Nanobody edits against bacterial ribosomal protein uL18

The target was uL18, a protein of the large subunit of the bacterial ribosome. The site lay across several of its strands and the adjoining loops and helices.

Target sequence: MFKKVDRKASRQKKQMSIRNKISGTPERPRLSVFRSNTNIFAQLIDDVNGVTLVSASTIDKALKGSIANGGNIEAAKAVGKAIAERAKEKGIDAIVFDRSGYKYTGRVAALADAAREAGLSF

Starting binder, a 118-residue nanobody: EVQLVESGGGLVQPGGSLTLSCAASGFTLDNIFMAWYRQAPGKKRELVAGIFSDGFTVYMDSVKGRFTISRDNAKNSVYLQMNSLRAEDTAVYYCAAEDQDIEGEIYWGQGTLVTVSS

In silico complex, binder last:
């Protein structure tokens, strides 16, 4: 039996369970991280109003010049620092971290650690 | 079975417009990051535009203000409106799908060719 055919359904079920327990507000938005082989995207999401308040990613013009590879640890740190700085510009100091089925290792951990170092509380 | 089918490619003059469509089957677009990539001959495949399930969009700098990505969850489809086309936009355009929160494979369409030439 080819197991790869069922991976998506299993991931969707796991993601739904985790997401039901984590919700962002305008005062304490949800930090959501998406990583791909080539890019990393971060968002601070207000689930009450259904909007993204702040974002940062490896395709941002401001970050592209200082990042040689959008899919590595250094890129994740740069995105973490950027999302925190932009959050503070909008008066956001505290967030809820949403790991959404990702293990707290590698690029996800590097992004989160950089965001904390830059001043976000979570 | 997961499938992505692109359409709408073709030959267009500089300054012209073209709409690409991507029909998804085998999954719903819930929590799926949908994107358009392109690859010109001899170049690396690059992300052109992406749209998250909540409607948030990202664009590469050279297409901002000219291209618009959108999604229609009822039709299980994603679109790329391309305006003010330039010769350098000539490429094969690929639809791509990734789960937003769970690491996994990128699903690719077969691509549709866009040629911008007079």
């Amino acid at each position: 039996m080819f197991k790869k055919v069922d991976r998506k359904a299993s991931r969707q079920k796991k993601q739904m369970s985790i997401r039901n327990k984590i919700s962002g507000t305008p005062e304490r938005p949800r930090l959501s991280v998406f990583r791909s082989n080539t890019n990393i995207f971060a968002q601070l999401i207000d689930d009450v109003n259904g909007v993204t308040l702040v974002s940062a990613s490896t395709i941002d013009k401001a970050l592209k010049g200082s990042i040689a590879n959008g899919g590595n640890i250094e890129a994740a740190k740069a995105v973490g620092k950027a999302i925190a700085e932009r959050a503070k510009e909008k008066g956001i100091d505290a967030i809820v971290f949403d790991r959404s089925g990702y293990k707290y290792t590698g690029r996800v951990a590097a992004l989160a650690d950089a965001a904390r170092e830059a001043g976000l509380s979570f | 079975e997961v499938q992505l089918v692109e359409s709408g490619g073709g030959l267009v003059q500089p300054g012209g417009s073209l709409t690409l469509s991507c029909a998804a089957s085998g999954f719903t677009l819930d929590n799926i990051f949908m994107a358009w990539y392109r690859q010109a001959p001899g170049k690396k495949r690059e992300l052109v535009a992406g749209i998250f399930s909540d409607g948030f969009t990202v664009y590469m700098d050279s297409v901002k203000g000219r291209f618009t990505i959108s999604r229609d969850n009822a039709k299980n489809s994603v679109y790329l409106q391309m305006n003010s086309l330039r010769a350098e936009d000539t490429a094969v355009y690929y639809c791509a799908a990734e789960d937003q929160d769970i690491e996994g494979e990128i699903y690719w369409g077969q691509g549709t060719l866009v040629t911008v030439s007079s």

Every structure and binding outcome described here was predicted by computation, not measured. Numbering runs sequentially along each chain rather than by an antibody scheme, and residues are the binder's unless marked as the target's.

In the starting model, Phe33 and Phe52 rested against target Phe34 and Phe41, Phe56 against target Gln43 and Thr52, and Val58 against target Phe41 and Ile59. CDR3 reached target Phe34, Arg35 and Ser36. Each design was made from, and compared with, the best one so far, called the parent sequence.

1. Scoring p.Asn31Trp/p.Tyr59Val suggested essentially unchanged predicted binding, so the parent sequence stayed. Position 31 in CDR1 made no lasting contact as asparagine or tryptophan. In CDR2, valine lost the light touch of Tyr59 on target Ile59, while the pose shifted and framework Leu47 met target Phe41.

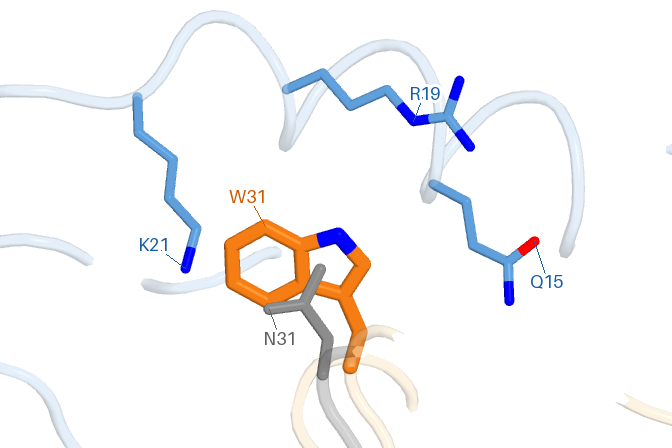
The p.Asn31Trp edit, with the old side chain gray, the new one orange, and target Gln15, Arg19 and Lys21 blue. Only one of the repeated predictions is pictured each time, with dashes for its possible hydrogen bonds; a bond that most other predictions lack is treated as absent in the text.

2. Against the parent sequence, p.Asn31Gly/p.Phe56His was predicted to leave binding about the same, and was not kept. Position 31 again had no stable contact. In a shifted pose, His56 in CDR2 lost the packing on target Thr52 but stayed against target Gln43 and hydrogen-bonded to it, perhaps a roughly even trade.

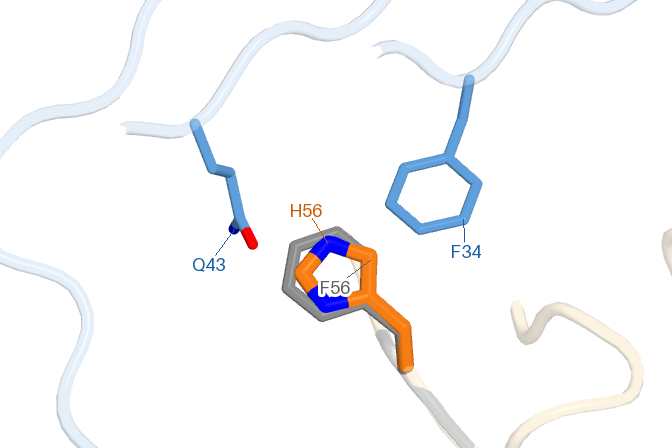
The p.Phe56His edit with target Phe34 and Gln43, the old binder overlaid on the new pose.

3. With p.Asn31Gln/p.Asp54Asn, predicted binding came out stronger, and this design became the parent sequence. Asp54 in CDR2 had only grazed target Ile45, whereas Asn54 hydrogen-bonded to target Thr52. Glu98 also gained a hydrogen bond to the backbone of target Asn37. Since Gln31 found no steady partner, the likelier contributor was the neutral amide at 54, which can donate hydrogen bonds as a carboxylate cannot.

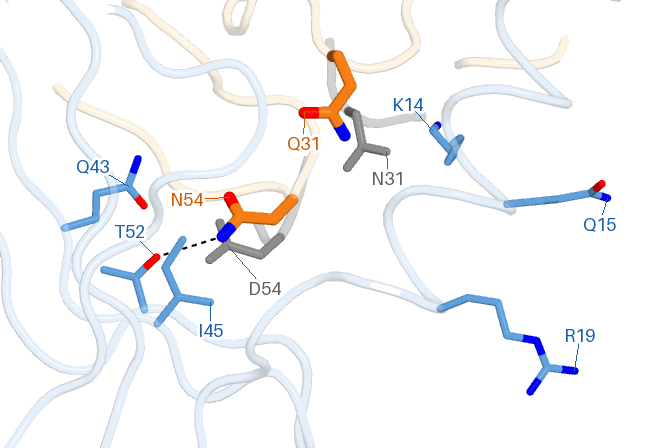
The p.Asn31Gln/p.Asp54Asn edits with target Gln15, Arg19, Ile45 and Thr52.

4. Should p.Phe52Val/p.Phe56Leu be made, recognition of the target was expected to deteriorate, and the pair was dropped. Val52 still touched target Phe34 but no longer reached target Phe41. Position 56 moved from target Thr52 and Ser55 to target Ile45 as the pose shifted. The smaller side chains probably covered these strands less well than two rings, though neither edit was tested alone.

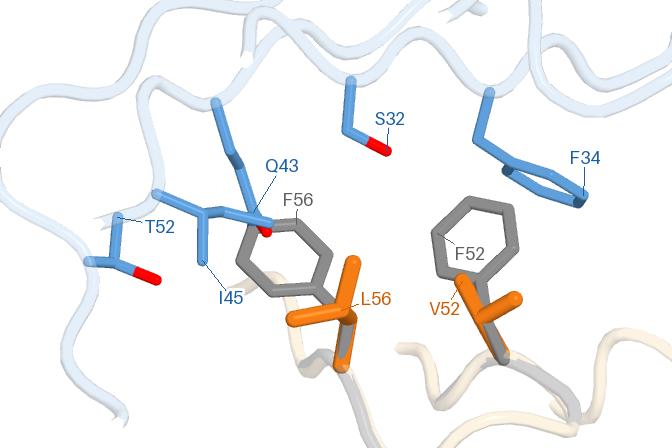
The p.Phe52Val/p.Phe56Leu edits with target Phe34, Ile45 and Thr52, the old binder overlaid on the new pose.

5. Scoring p.Gln100Trp/p.Ile106Gln suggested poorer predicted binding, and neither CDR3 edit was kept. Gln100 had merely brushed target Phe34, while tryptophan lay against target Phe34, Arg35, Ser36 and Phe41. However, position 106 stopped packing on target Asn37, and in the shifted pose Glu98 lost target Ser36 and Asn37. The large ring may have gained its contacts at its neighbours' expense.

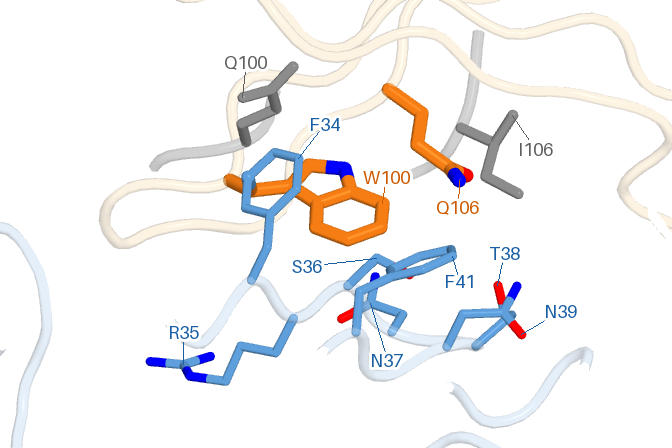
The p.Gln100Trp/p.Ile106Gln edits with target Phe34, Arg35, Ser36, Asn37 and Phe41.

6. Against the parent sequence, p.Tyr59Arg/p.Ile106Met was predicted to give an equivalent binder, so nothing was carried forward. Arg59 skimmed target Ile59 as tyrosine had, and Met106 took over the packing of isoleucine on target Asn37.

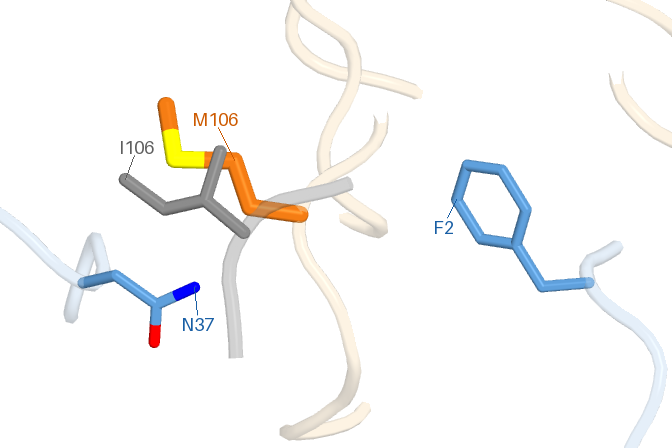
The p.Ile106Met edit with target Phe2 and Asn37.

7. With p.Asn54Asp/p.Tyr59Arg, computed binding came out weaker, and the parent sequence stood. Restoring aspartate removed the hydrogen bond to target Thr52, leaving a faint contact with target Phe34. Arg59 remained peripheral and had appeared harmless in design 6, which pointed to position 54 as the cause.

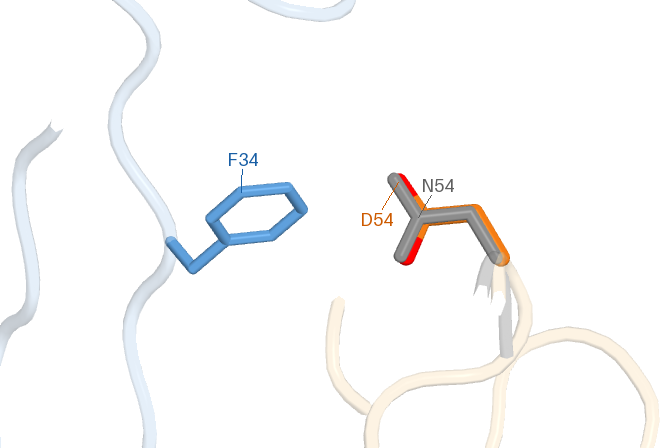
The p.Asn54Asp edit with target Phe34, the old binder overlaid on the new pose.

8. Were p.Thr28Ser/p.Phe33Gln made, recognition was predicted to worsen, so these CDR1 edits were discarded. Position 28 had no steady contact either way. Gln33 kept target Phe34 and hydrogen-bonded to the backbone of target Val33, but lost target Phe41, and the binder took a different pose. An amide apparently could not replace a ring touching both target phenylalanines.

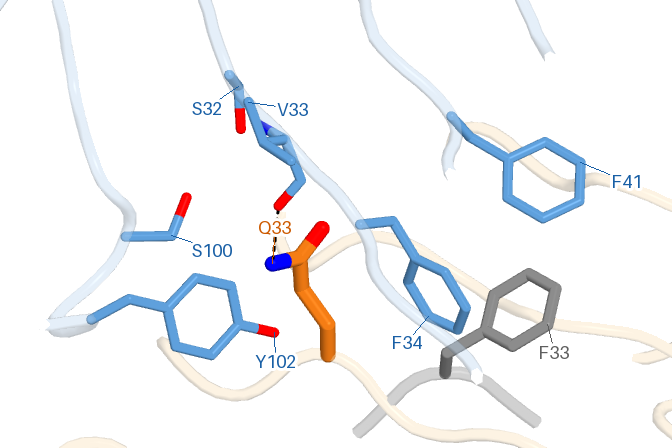
The p.Phe33Gln edit with target Val33, Phe34 and Phe41.

9. Scoring p.Phe33Glu/p.Glu105Tyr suggested poorer modelled binding, and the design was set aside. Glu33 likewise held target Phe34 without target Phe41, again in a different pose. Position 105 in CDR3 exchanged glancing contacts with target Phe2 and Asn37 for packing on target Lys13. A charge beside the aromatic patch was plausibly costly, but Tyr105 may have contributed.

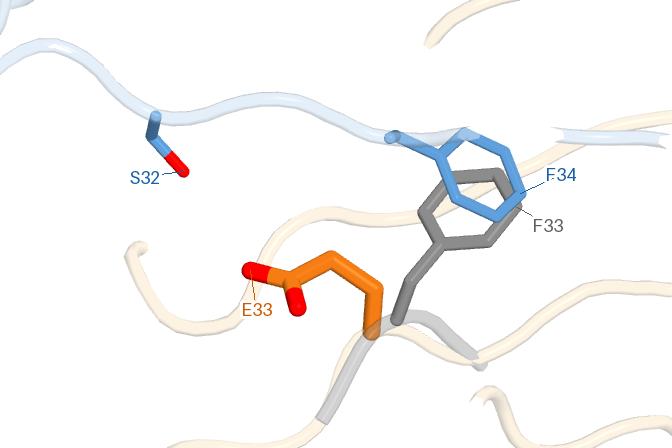
The p.Phe33Glu edit with target Ser32 and Phe34, the old binder overlaid on the new pose.

10. Against the parent sequence, p.Asn54Phe/p.Glu105Tyr was predicted to make a far poorer binder, and was rejected. The binder could not be placed reliably, so its new contacts were unknown. A phenylalanine side chain cannot make the hydrogen bond that Asn54 made to target Thr52, which may explain part of the loss.

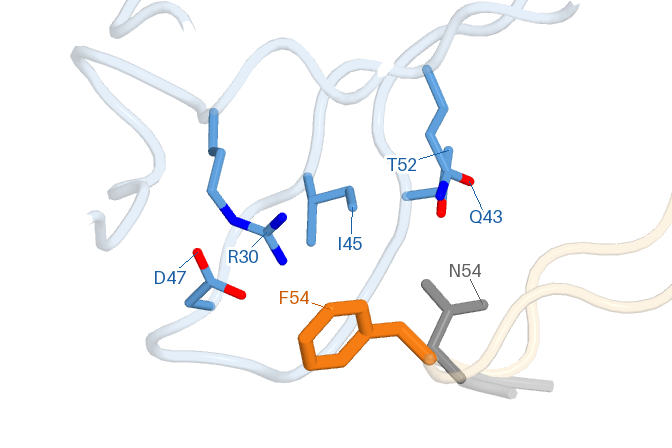
The p.Asn54Phe edit with target Gln43, Ile45 and Thr52.

11. With p.Ile32Tyr/p.Glu103Gln, modelled binding came out stronger, and both edits entered the parent sequence. Position 32 had no lasting contact before or after. Position 103 in CDR3 traded packing and a salt bridge with target Arg35 for a hydrogen bond to that residue's backbone. As the pose shifted, framework Tyr37 hydrogen-bonded to the backbone of target Asn37, Phe52 reached target Gln43, and Met60 replaced Val58 against target Ile59. The gain may have come from this reseating, which could not be assigned to either edit.

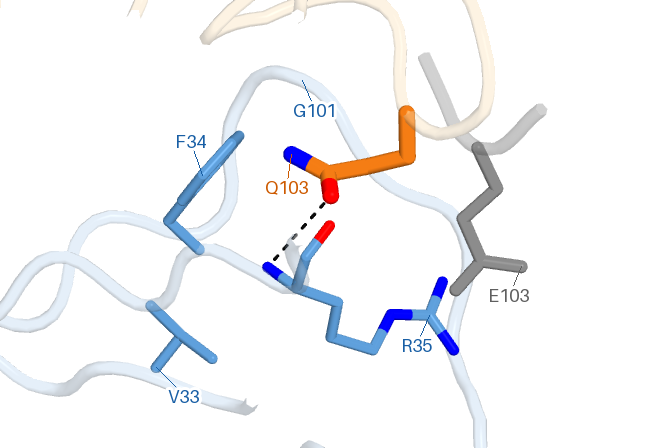
The p.Glu103Gln edit with target Val33, Phe34, Arg35 and Gly101.

12. Should p.Tyr32Thr/p.Val58Asp be made, recognition was expected to deteriorate sharply, and the parent sequence was retained. Position 32 still lacked a stable partner. Val58 in CDR2 had sat against target Phe41, whereas aspartate hydrogen-bonded to target Ser57. In the shifted pose, Leu47 also left target Phe41 and Tyr37 left target Asn37. The carboxylate probably disrupted a nonpolar cluster.

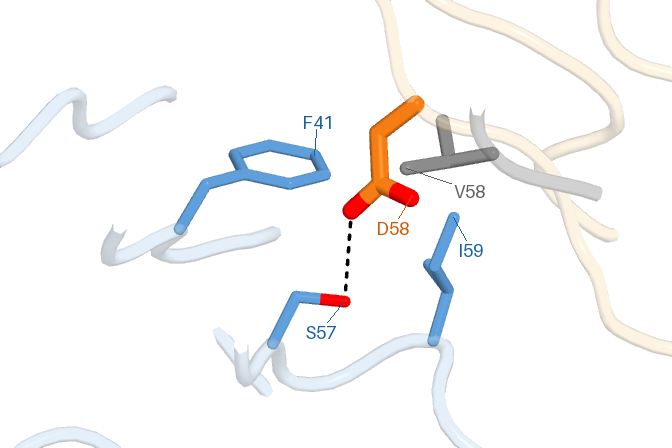
The p.Val58Asp edit with target Phe41, Ser57 and Ile59.

13. Scoring p.Asn54Glu/p.Phe56Ser suggested much poorer predicted binding, and the pair was dropped. No dependable pose emerged to explain it. Both original residues had engaged target Thr52, and Phe56 also target Ser55, so replacing the amide and the ring together may have loosened CDR2 from the strands.

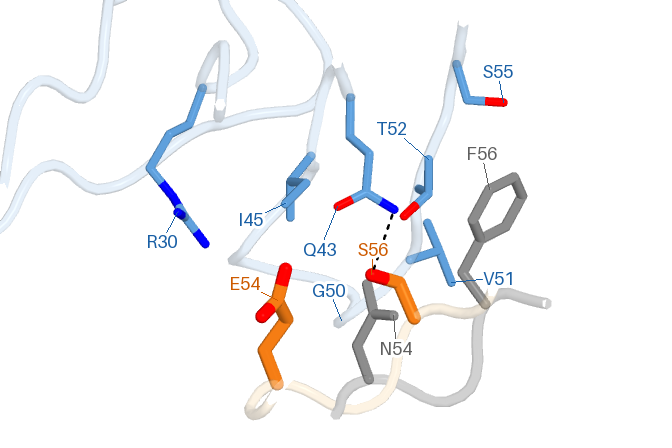
The p.Asn54Glu/p.Phe56Ser edits with target Gln43, Ile45, Thr52 and Ser55.

14. Against the parent sequence, p.Phe33Leu/p.Phe56Tyr was predicted to leave a far weaker binder, and was not adopted. Tyr56 kept target Thr52 and Ser55, adding a hydrogen bond to the latter and packing on target Gln43. Leu33 kept target Phe34 but lost target Phe41, the pose shifted, and Tyr37 parted from target Asn37. This echoed designs 8 and 9, hinting that hydrophobicity alone was insufficient at 33, although Tyr56 could not be cleared.

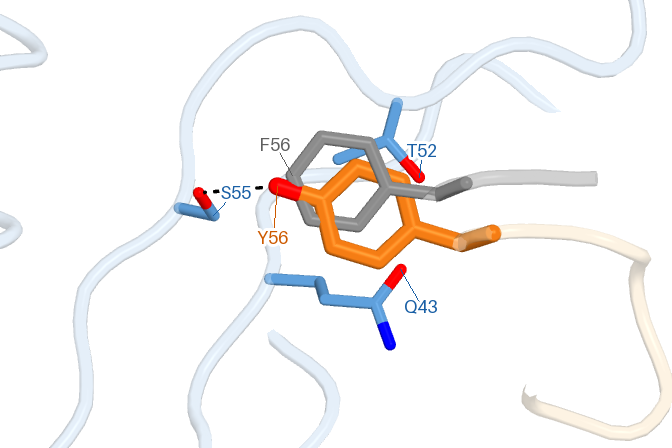
The p.Phe56Tyr edit with target Gln43, Thr52 and Ser55.

15. With p.Tyr32Arg/p.Glu105Lys, predicted binding came out weaker, and the parent sequence stayed. Neither new residue made a steady contact, whereas Glu105 had formed a salt bridge with target Arg11 in the parent sequence. The pose shifted, separating Tyr37 from target Asn37 and Met60 from target Ile59. Added positive charge may have suited this basic stretch around target Arg11 poorly.

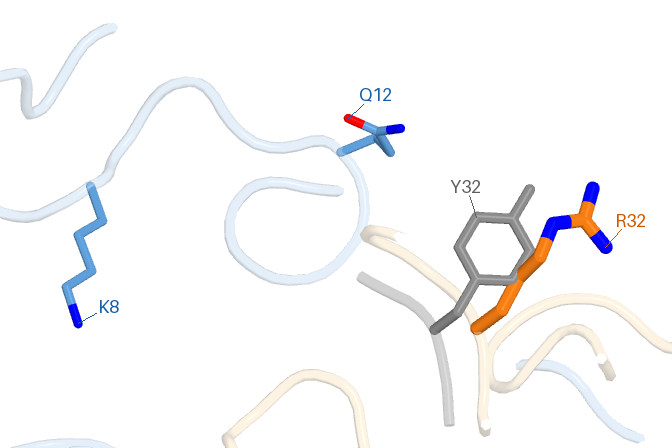
The p.Tyr32Arg edit with target Lys8 and Gln12.

16. Were p.Ile102Gln/p.Ile106Thr made, recognition was predicted to improve, and this design became the parent sequence. Ile102 in CDR3 had scarcely reached target Arg11. In a shifted pose, Gln102 lay against target Phe34 and Arg35 and hydrogen-bonded to the latter's backbone. Thr106 gave up only a marginal contact with target Asn37. The contacts made Gln102 the likelier source of the gain, though it was not isolated.

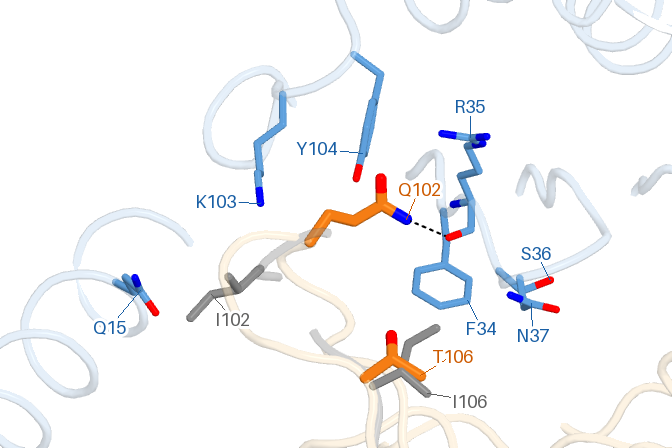
The p.Ile102Gln/p.Ile106Thr edits with target Phe34, Arg35, Ser36 and Asn37.

17. Scoring p.Val58Phe/p.Gln102His suggested far poorer computed binding, and neither edit was kept. Valine had touched only target Phe41, while Phe58 also spread over target Gln43, Ser55, Ser57 and Ile59. His102 kept the packing and added target Lys103, but lost the hydrogen bond to the backbone of target Arg35. The pose shifted and Tyr37 lost its bond to target Asn37, so the extra packing seemingly failed to repay two lost hydrogen bonds.

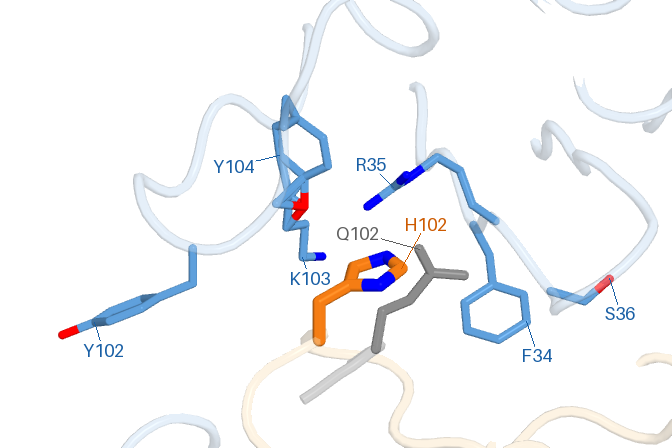
The p.Gln102His edit with target Phe34, Arg35 and Lys103.

The best overall was design 16, carrying p.Asn31Gln/p.Ile32Tyr/p.Asp54Asn/p.Ile102Gln/p.Glu103Gln/p.Ile106Thr. It was predicted to bind far better than the starting binder, with moderate confidence in the modelled interface.

Final sequence: EVQLVESGGGLVQPGGSLTLSCAASGFTLDQYFMAWYRQAPGKKRELVAGIFSNGFTVYMDSVKGRFTISRDNAKNSVYLQMNSLRAEDTAVYYCAAEDQDQQGETYWGQGTLVTVSS

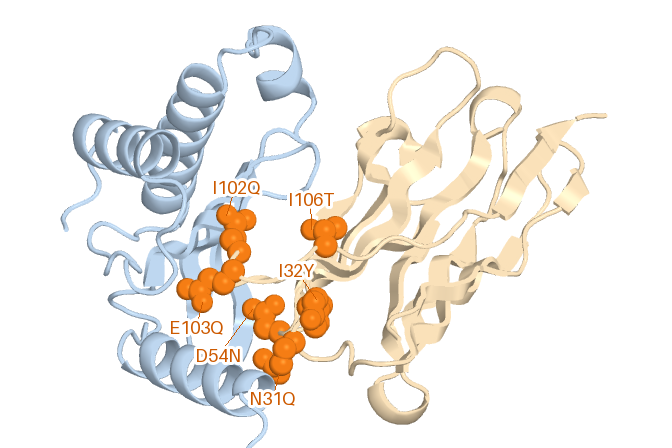
The final complex, with the target pale blue, the binder pale orange and side chains that differ from the start as orange spheres.

The predictions favored a nonpolar core over target Phe34 and Phe41, with phenylalanines at 33 and 52, a compact valine at 58, and framework Leu47 and Met60 extending to target Ile59. Beside it, they favored asparagine at 54 to hydrogen-bond with target Thr52, and a ring at 56. At the edge, they favored hydrogen bonds to the target's backbone, from Gln102 to target Arg35 and from Tyr37 and Glu98 to target Asn37, while Asp101 formed a salt bridge with target Arg19.

Because the edits came in pairs, the cautions were inferences. The predictions disfavored removing the rings at 33 or 52, placing acidic or bulky residues at 54 or 58, adding positive charge at 32 and 105, and gaining packing at the cost of hydrogen bonds to the target's backbone.